User: The target is the lysozyme inhibitor LprI-like N-terminal domain-containing protein from Methylobacterium.

Target sequence: MNRHGEGAARSLSKAYGKATGQVDALCAEAVSSGIAYCLEAAQQVADKDLNATYARALASIGDDAEGRTWRARLKQAQQAWLRFRDADCGDLTVSEWGSGTGAGPAMSACLIAHTVERTAELRRRYDRR

Starting binder: MTDDEFLERLVDSFSGWGAEDLRRLASALRDPGIKRVIVRGVTEVDDPDDSEDARELRERLRRNPEAAREILERFLAAMERRAEELDQ

Modelled complex:
């Protein structure tokens, strides 16, 4: 059964998920918006991971004067990275998609990709300290 | 209905998307990091309106992430098939 547009009915996947592990289970709760709901949920997970990793990175730095300076510089770098991510995945992504219908999901995918990548970078630099 | 037939119907919700848009999104979502957080989002982000069946499915997929990843791969392939159909 097909659903048209955002106003589509409840997901058929709820009826099917019990027996087979169908793809609709990955996105079942987002049926009326298609992929958008899954990407919003994925962004929540990505943000949680980044926030935990960033907190660990800050905690790994000492409390003396040098450590305070280091933490301040890490905070400045993280703020600059956030501004970059928002610009890269915002209006720039819209321009790159032109009049295409996928700009919204593309912005979300861009945000998730940057967030996952930044988390991995911070883990490499700080987590084995 | 087969899983592939169901996936094709799910892709039908992208009515109005061009083939290039479908391919670009599928390509972006094939990033392994994105796939991992999509699977976790589906299984970890609860919806209080979920049916009992949906909750049971989330628990099953939580215990078997490889099955969830396989389903995502099949969904992405369905998007790519739709894009090929649109080019004909």
């Amino acid at each position: 059964m097909n659903r048209h547009g955002e106003g589509a009915a409840r997901s058929l996947s709820k009826a099917y998920g019990k027996a087979t592990g169908q793809v609709d289970a990955l996105c079942a709760e987002a049926v009326s918006s298609g992929i958008a709901y899954c990407l919003e949920a994925a962004q929540q997970v990505a943000d949680k991971d980044l926030n935990a990793t960033y907190a660990r990175a800050l905690a790994s730095i000492g409390d003396d004067a040098e450590g305070r300076t280091w933490r301040a510089r890490l905070k400045q770098a993280q703020q600059a990275w956030l501004r970059f991510r928002d610009a890269d995945c915002g209006d720039l992504t819209v321009s790159e998609w032109g009049s295409g219908t996928g700009a919204g999901p593309a912005m979300s995918a861009c945000l998730i990709a940057h967030t996952v990548e930044r988390t991995a970078e911070l883990r490499r630099r700080y987590d084995r300290r | 209905m087969t899983d592939d037939e169901f996936l094709e119907r799910l892709v039908d919700s992208f009515s109005g998307w061009g083939a290039e848009d479908l391919r670009r999104l599928a390509s972006a979502l094939r990033d392994p990091g994105i796939k991992r957080v999509i699977v976790r989002g589906v299984t970890e982000v609860d919806d209080p309106d979920d049916s009992e069946d949906a909750r049971e499915l989330r628990e099953r997929l939580r215990r078997n992430p490889e099955a969830a990843r396989e389903i995502l791969e099949r969904f992405l392939a369905a998007m790519e098939r739709r894009a090929e159909e649109l080019d004909q």

All structures and binding outcomes here are computed predictions, with no experiments behind them.

The first trial is p.Asp12Ser + p.Val42Tyr. Binder Asp12, in helix 1, has no steady target contact, while Val42, in helix 3, rests against target Leu26. Does the pair hurt binding?

Advisor: Yes, it hurts predicted binding, so the start remains the running best. The variant cannot be placed reliably on the target. Tyrosine may be too bulky for the valine's space, but the two mutations are not tested separately.

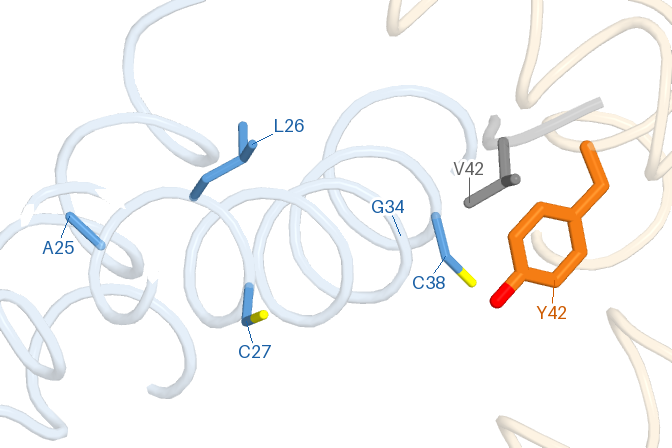
Binder p.Val42Tyr near target Leu26, Cys27 and Cys38, with the old side chain gray, the new one orange and target residues blue. Each close-up shows one of several predicted models, with close polar atoms joined by dashes; the text follows the consensus of the predictions, so the two can differ.

User: Binder Gly41, in helix 3, grazes target Ala41, Ala42 and Val45. Would p.Gly41Glu strengthen the grip?

Advisor: No, it weakens the predicted grip, and no dependable binding arrangement emerges. Glycine probably lets the helices approach closely, whereas glutamate pushes bulk and charge against a nonpolar surface.

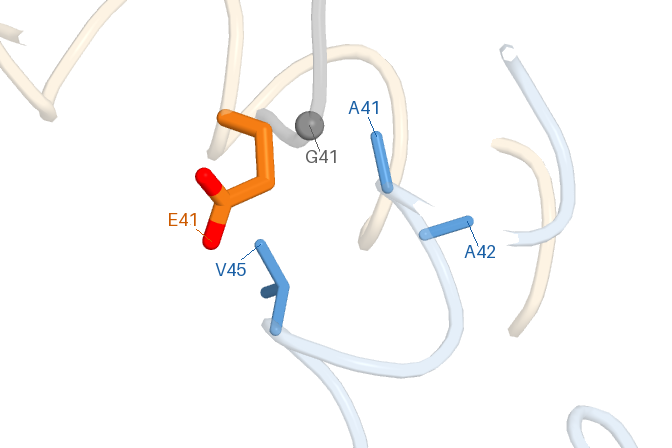
The p.Gly41Glu variant laid onto the earlier pose, beside target Ala41, Ala42 and Val45.

User: Binder Phe14, in helix 1, lies against target Ile35. How would p.Phe14Val change engagement with the target?

Advisor: It greatly strengthens predicted engagement and becomes the running best. Val14 only brushes target Ile35, but the binder repositions: its Arg9 meets target Ser32, and its Ser13 touches target Gly34 and hydrogen-bonds to the Ile35 backbone. Binder Phe6 leaves target Asp24. The large ring at position 14 may have kept helix 1 from settling.

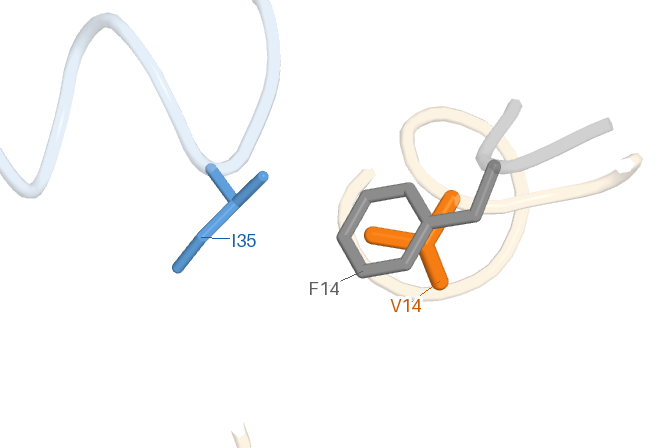
The p.Phe14Val site beside target Ile35, with the old binder laid onto the new pose.

User: With Val14 carried forward, what does p.Asp21Val do to binding? Binder Asp21, in helix 2, touches target Trp97.

Advisor: It weakens modelled binding. Valine still touches Trp97, but the binder shifts, separating its Arg9 from target Ser32 and its Ser13 from target Gly34. A branched, nonpolar residue here may disturb how helix 1 sits.

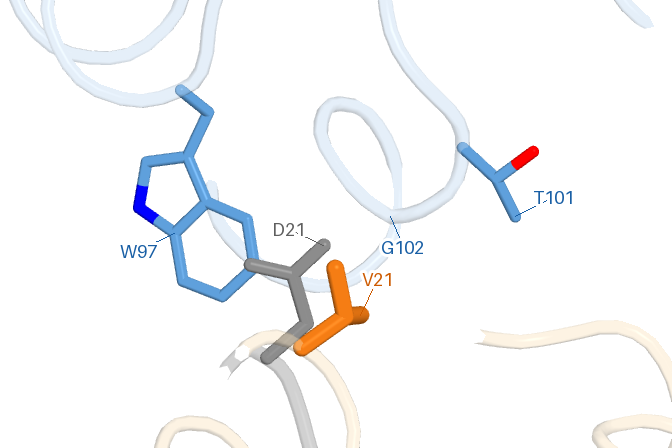
Binder p.Asp21Val with target Trp97, Thr101 and Gly102.

User: Binder Trp17, in a loop, covers target Thr101, Gly102 and Pro105. Does p.Trp17Ser favour binding or disfavour it?

Advisor: The prediction strongly disfavours it and gives no trustworthy placement. Glycine and proline offer a surface that suits a broad, flat ring, and serine is probably much too small to cover it.

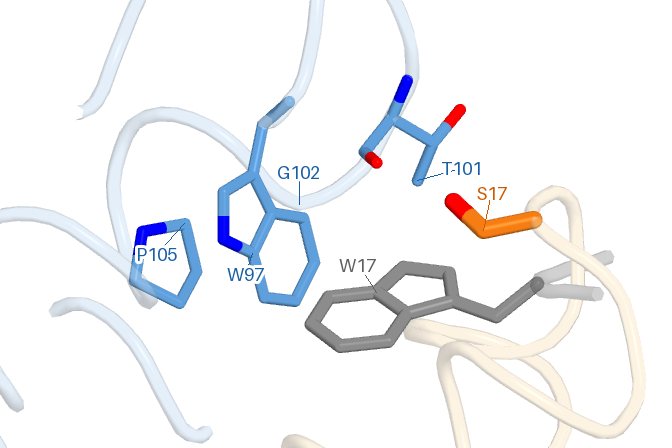
The p.Trp17Ser variant laid onto the earlier pose, near target Trp97, Thr101, Gly102 and Pro105.

User: Binder Leu10, in helix 1, touches target Gly34, and binder Val37, in helix 3, touches target Val45 and Val116. If the binder carried p.Leu10Phe + p.Val37Glu, would binding get stronger?

Advisor: No, it is predicted to weaken sharply, leaving the binder's position uncertain. Burying glutamate between valines is likely costly, and phenylalanine may crowd the target loop. Either or both could be responsible.

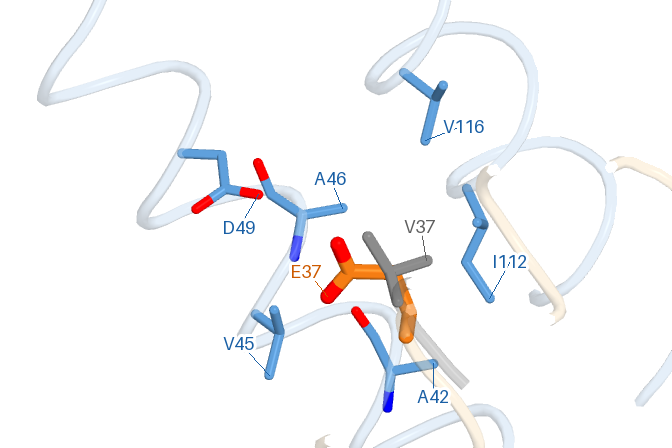
The p.Val37Glu site, with the variant laid onto the earlier pose, near target Val45, Asp49 and Val116.

User: Does p.Leu10Tyr, replacing only that leucine against target Gly34, hurt binding?

Advisor: Yes, predicted binding suffers badly. Tyr10 reaches target Cys27, and the binder moves so that its Leu7 meets target Ser13 and Tyr16, and its Val11 meets target Leu12. The hydrogen bond to target Ile35 and the contact with target Ser32 disappear. The ring seems to force a poorer arrangement despite the added contacts.

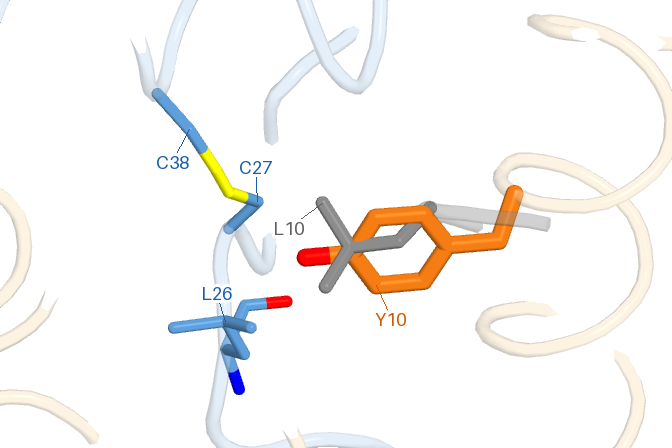
The p.Leu10Tyr site near target Leu26, Cys27 and Cys38, with the old binder laid onto the new pose.

User: In the running best, binder Phe6 in helix 1 sits against target Val31 and Cys38. Would p.Phe6Gln strengthen the grip?

Advisor: No, the modelled grip is far weaker. Gln6 touches target Ala25 instead, the binder shifts, and its Arg9 loses target Ser32. A flexible, polar amide is probably a poor substitute for a ring on this hydrophobic patch.

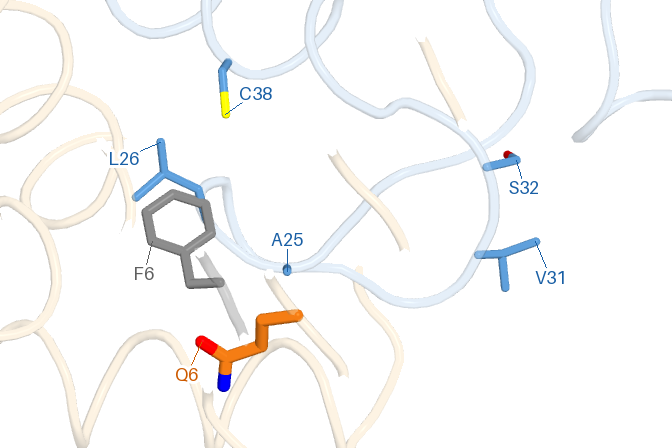
Binder p.Phe6Gln with target Ala25, Val31 and Cys38.

User: How would p.Val37Ile change engagement, given that binder Val37 rests on target Val45 and Val116?

Advisor: It leaves predicted engagement about the same, so the running best keeps valine. Ile37 contacts target Ala42, Val45 and Ala46. The site appears to accept a slightly larger hydrophobic residue, exchanging contacts without a net benefit.

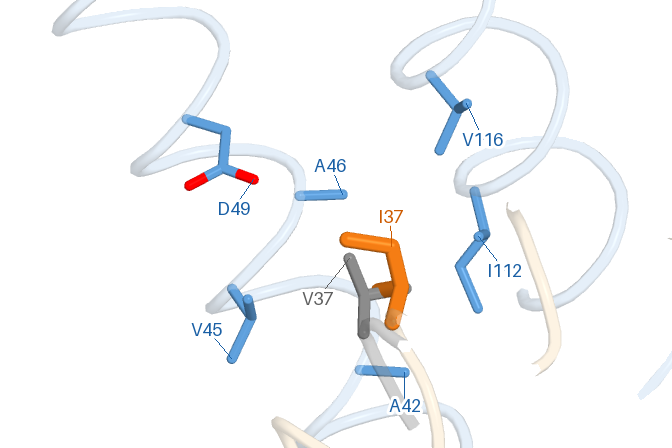
Binder p.Val37Ile among target Ala42, Val45, Ala46 and Val116.

User: Binder Arg40, in helix 3, lies along target Val45 and forms a salt bridge with target Asp49. What does p.Arg40Leu do to binding?

Advisor: It weakens computed binding. Leucine keeps the contact with target Val45 but cannot pair with the aspartate, which suggests that the arginine's positive charge is useful here.

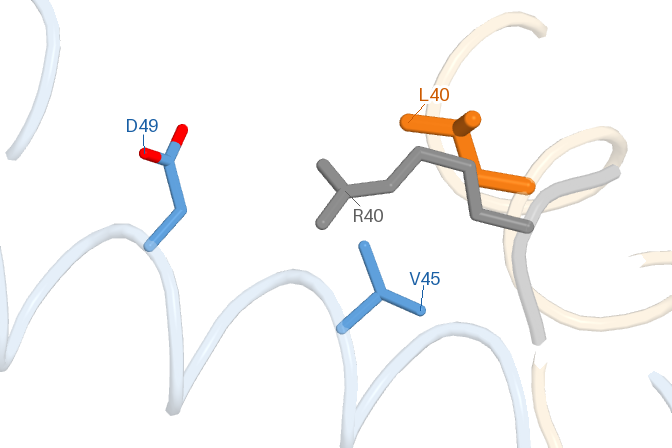
Binder p.Arg40Leu beside target Val45 and Asp49.

User: Binder Arg24, in helix 2, leans on target Trp97. Does p.Arg24Met favour binding or disfavour it?

Advisor: It disfavours binding in the prediction. Methionine also touches Trp97, but the binder moves and its Arg9 leaves target Ser32. A positive side chain can interact favourably with an aromatic ring, which may be what methionine lacks.

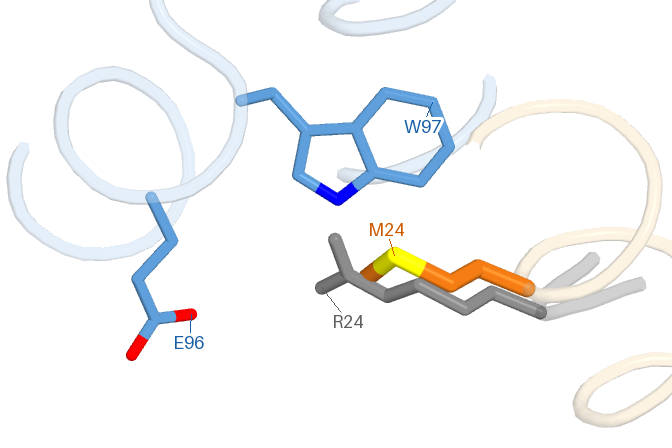
Binder p.Arg24Met beside target Glu96 and Trp97.

User: If the binder carried p.Leu10Val, shortening the side chain that touches target Gly34, would binding get stronger?

Advisor: No, it is expected to become much weaker. Val10 makes no lasting contact, and as the binder shifts, its Arg9 and Ser13 lose their hold on target Ser32, Gly34 and the Ile35 backbone. With tyrosine apparently too large and valine too short, leucine's shape seems to matter.

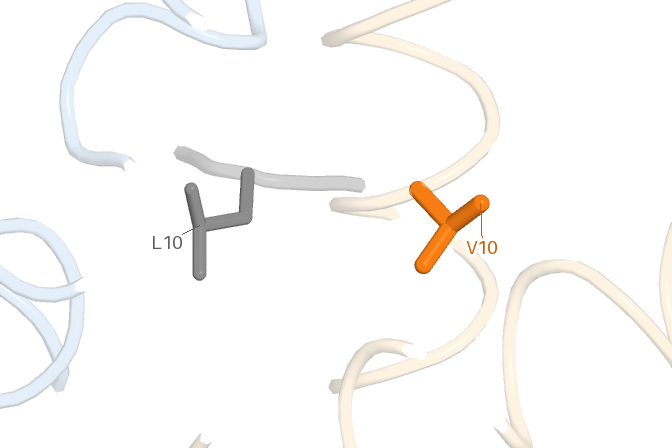
The p.Leu10Val site, with the old binder laid onto the new pose and no target residue near enough to draw.

User: The binder's own Val45, in a loop, contacts target Ala41 and Gln44. Does p.Val45Ala hurt binding?

Advisor: Yes, it hurts modelled binding. Ala45 has no consistent partner on the target, probably because a single methyl group cannot span the gap that valine fills.

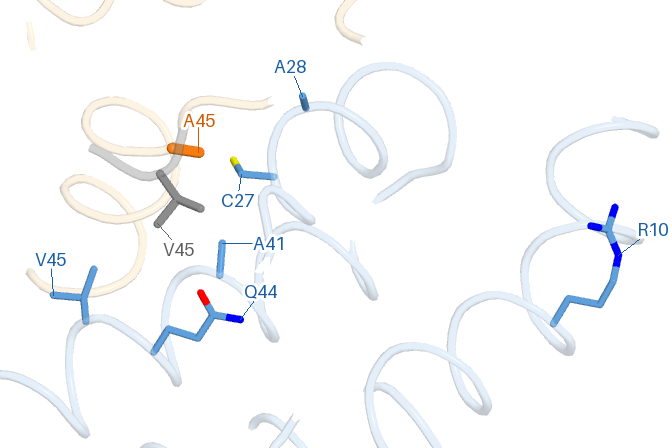
Binder p.Val45Ala near target Ala41 and Gln44.

User: Binder Phe6 contacts target Val31 and Cys38, while binder Leu25, in helix 2, skims target Ile35, Pro105 and Ala109. Would p.Phe6Leu + p.Leu25Ile strengthen the grip?

Advisor: No, the predicted grip weakens. Ile25 settles against target Trp97, Pro105 and Ala106, but Leu6 finds no steady partner, and the shifted binder's Arg9 loses target Ser32. A cost from removing the ring would fit the glutamine trial, though this pair does not isolate it.

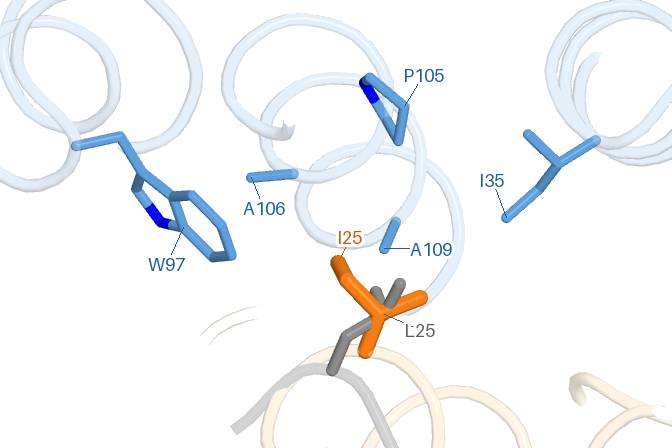
Binder p.Leu25Ile with target Ile35, Trp97, Pro105 and Ala106.

User: Binder Ile34, in helix 3, touches target Ile112 and Ala113, and binder Ala54, in helix 4, has no stable contact. How would p.Ile34Val + p.Ala54Met change engagement?

Advisor: It strengthens predicted engagement, and both mutations join the running best. Val34 keeps the same partners, while Met54 reaches target Ser33. Binder Asp47 gains target Tyr37, although binder Arg9 loses target Ser32, so that contact appears dispensable. Methionine's reach may help, but neither mutation can take the credit alone.

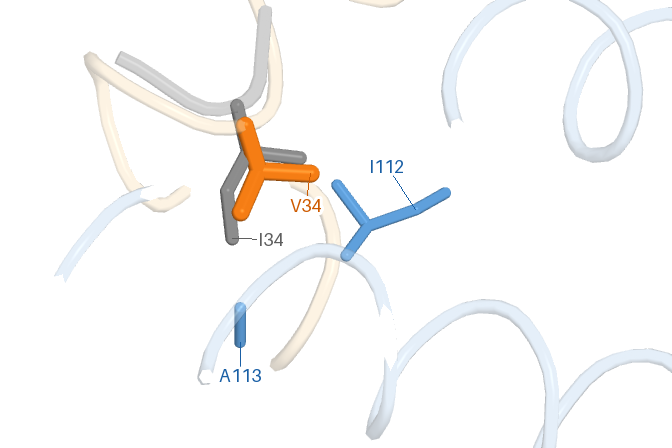
Binder p.Ile34Val beside target Ile112 and Ala113.

User: On that design, binder Ile38 in helix 3 contacts target Leu39 and Ala42, and binder Asp47, in a loop, contacts target Tyr37. What does p.Ile38Val + p.Asp47Ile do to binding?

Advisor: It weakens predicted binding. Val38 retains only target Ala42, while Ile47 still touches target Tyr37. Binder Arg9 gains target Ser33, but binder Phe6 loses target Cys38. Looser hydrophobic packing is a plausible cause, though removing the aspartate may also matter.

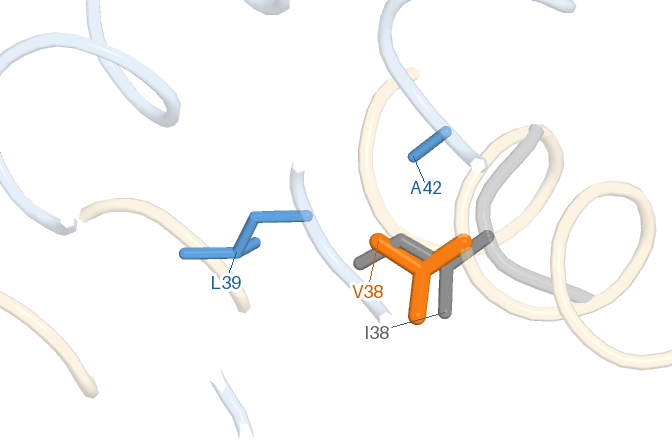
Binder p.Ile38Val beside target Leu39 and Ala42.

User: Binder Leu10 still rests on target Gly34. Does p.Leu10Thr favour binding or disfavour it?

Advisor: It disfavours modelled binding. Thr10 touches both Gly34 and Ile35 of the target, so the contacts do not explain the decline. Threonine, like valine, branches near the backbone and may suit this helix less well than leucine.

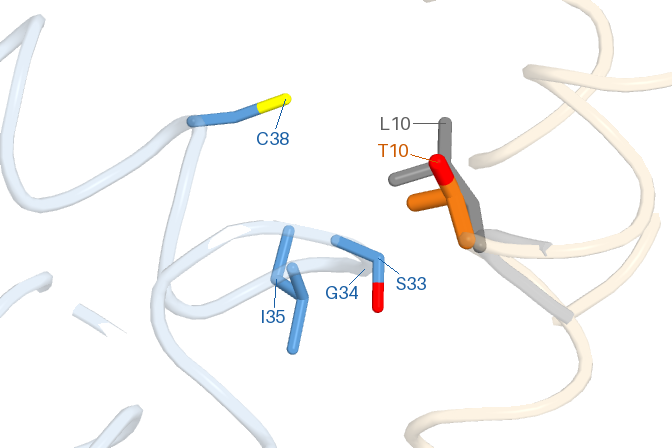
Binder p.Leu10Thr with target Ser33, Gly34, Ile35 and Cys38.

User: Binder Leu29, in helix 2, lightly contacts target Ile35, Leu39 and Ala109, and binder Arg58, in helix 4, hydrogen-bonds to target Tyr37. With p.Leu29Phe + p.Arg58Tyr, would binding get stronger?

Advisor: No, it is predicted to weaken greatly. Phe29 presses on target Ile35 and Leu39, and Tyr58 touches target Tyr37 without the hydrogen bond. Binder Ser13 now rests against target Ile35 but loses its backbone bond and its contact with target Gly34. Binder Ile38 loses target Leu39, binder Asp50 gains target Tyr37, and binder Asp47 nears the like-charged target Glu40. Crowding, lost hydrogen bonds and repulsion could all contribute.

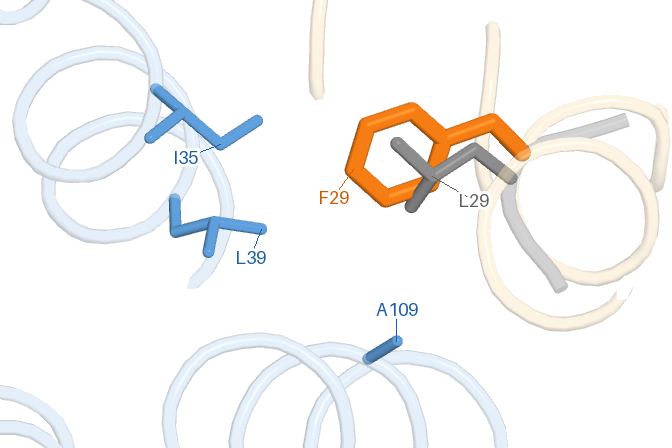
Binder p.Leu29Phe among target Ile35, Leu39 and Ala109.

User: The binder's Asp49, in a loop, has no steady contact with the target. Does p.Asp49Arg hurt binding?

Advisor: No, it helps predicted binding and becomes the running best. Arg49 just reaches target Glu29 and Glu40, and binder Met54 gains contact with target Tyr37. Replacing a negative charge with a positive one near two glutamates probably improves attraction, even without a defined salt bridge.

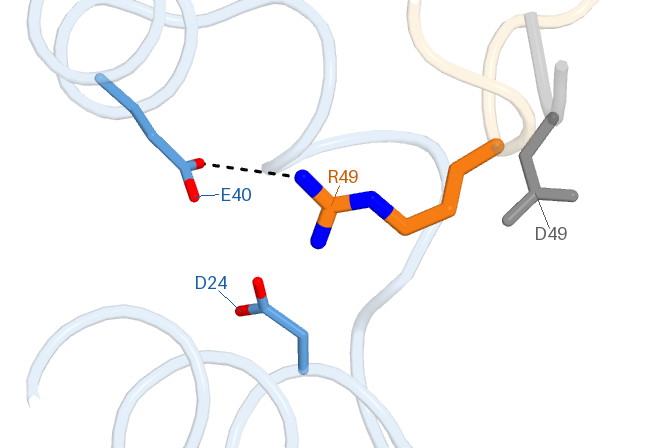
Binder p.Asp49Arg with target Asp24 and Glu40.

User: Which design is best overall?

Advisor: It carries p.Phe14Val + p.Ile34Val + p.Asp49Arg + p.Ala54Met. Its predicted binding is far better than the start's, and its interface is modelled with confidence.

Final binder: MTDDEFLERLVDSVSGWGAEDLRRLASALRDPGVKRVIVRGVTEVDDPRDSEDMRELRERLRRNPEAAREILERFLAAMERRAEELDQ

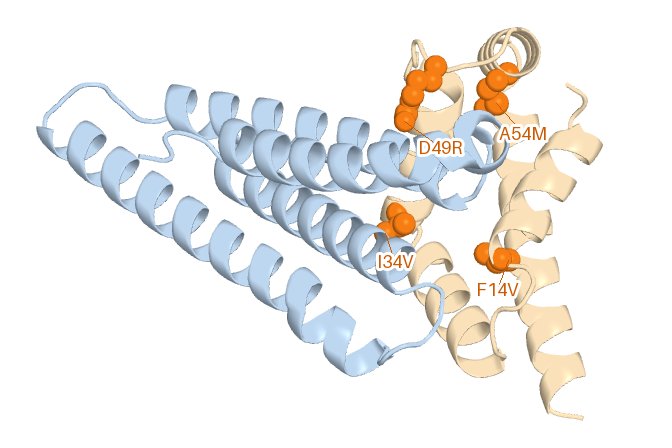
The whole final complex, with the target pale blue, the binder pale orange and side chains that differ from the start as orange spheres.

User: What does this target want from a binder?

Advisor: The predictions favour a close fit of binder helix 1 against the target stretch from Ser33 to Cys38. On the binder, that means an aromatic Phe6, leucine at position 10, Ser13 bonding to the target backbone, and a compact valine at 14.

Around target Trp97 and Pro105, they favour the binder's broad Trp17 ring together with its charged Asp21 and Arg24. Binder helix 3 supplies aliphatic side chains at 34, 37, 38 and 42, glycine at 41, and Arg40 paired with target Asp49, followed by Val45 in the binder loop. In the best design, binder Asp47, Asp50, Met54 and Arg58 surround target Tyr37 with packing and hydrogen bonds, and a positive residue at binder position 49 suits the nearby acidic surface.

The predictions argue against large rings at binder positions 10 and 14, glutamate at 41, shrinking 17 or 45, and replacing the charges at 21, 24 or 40 with nonpolar groups. Glutamate at 37 and rings at 29 or 42 are also suspect, though they appear only in paired mutations.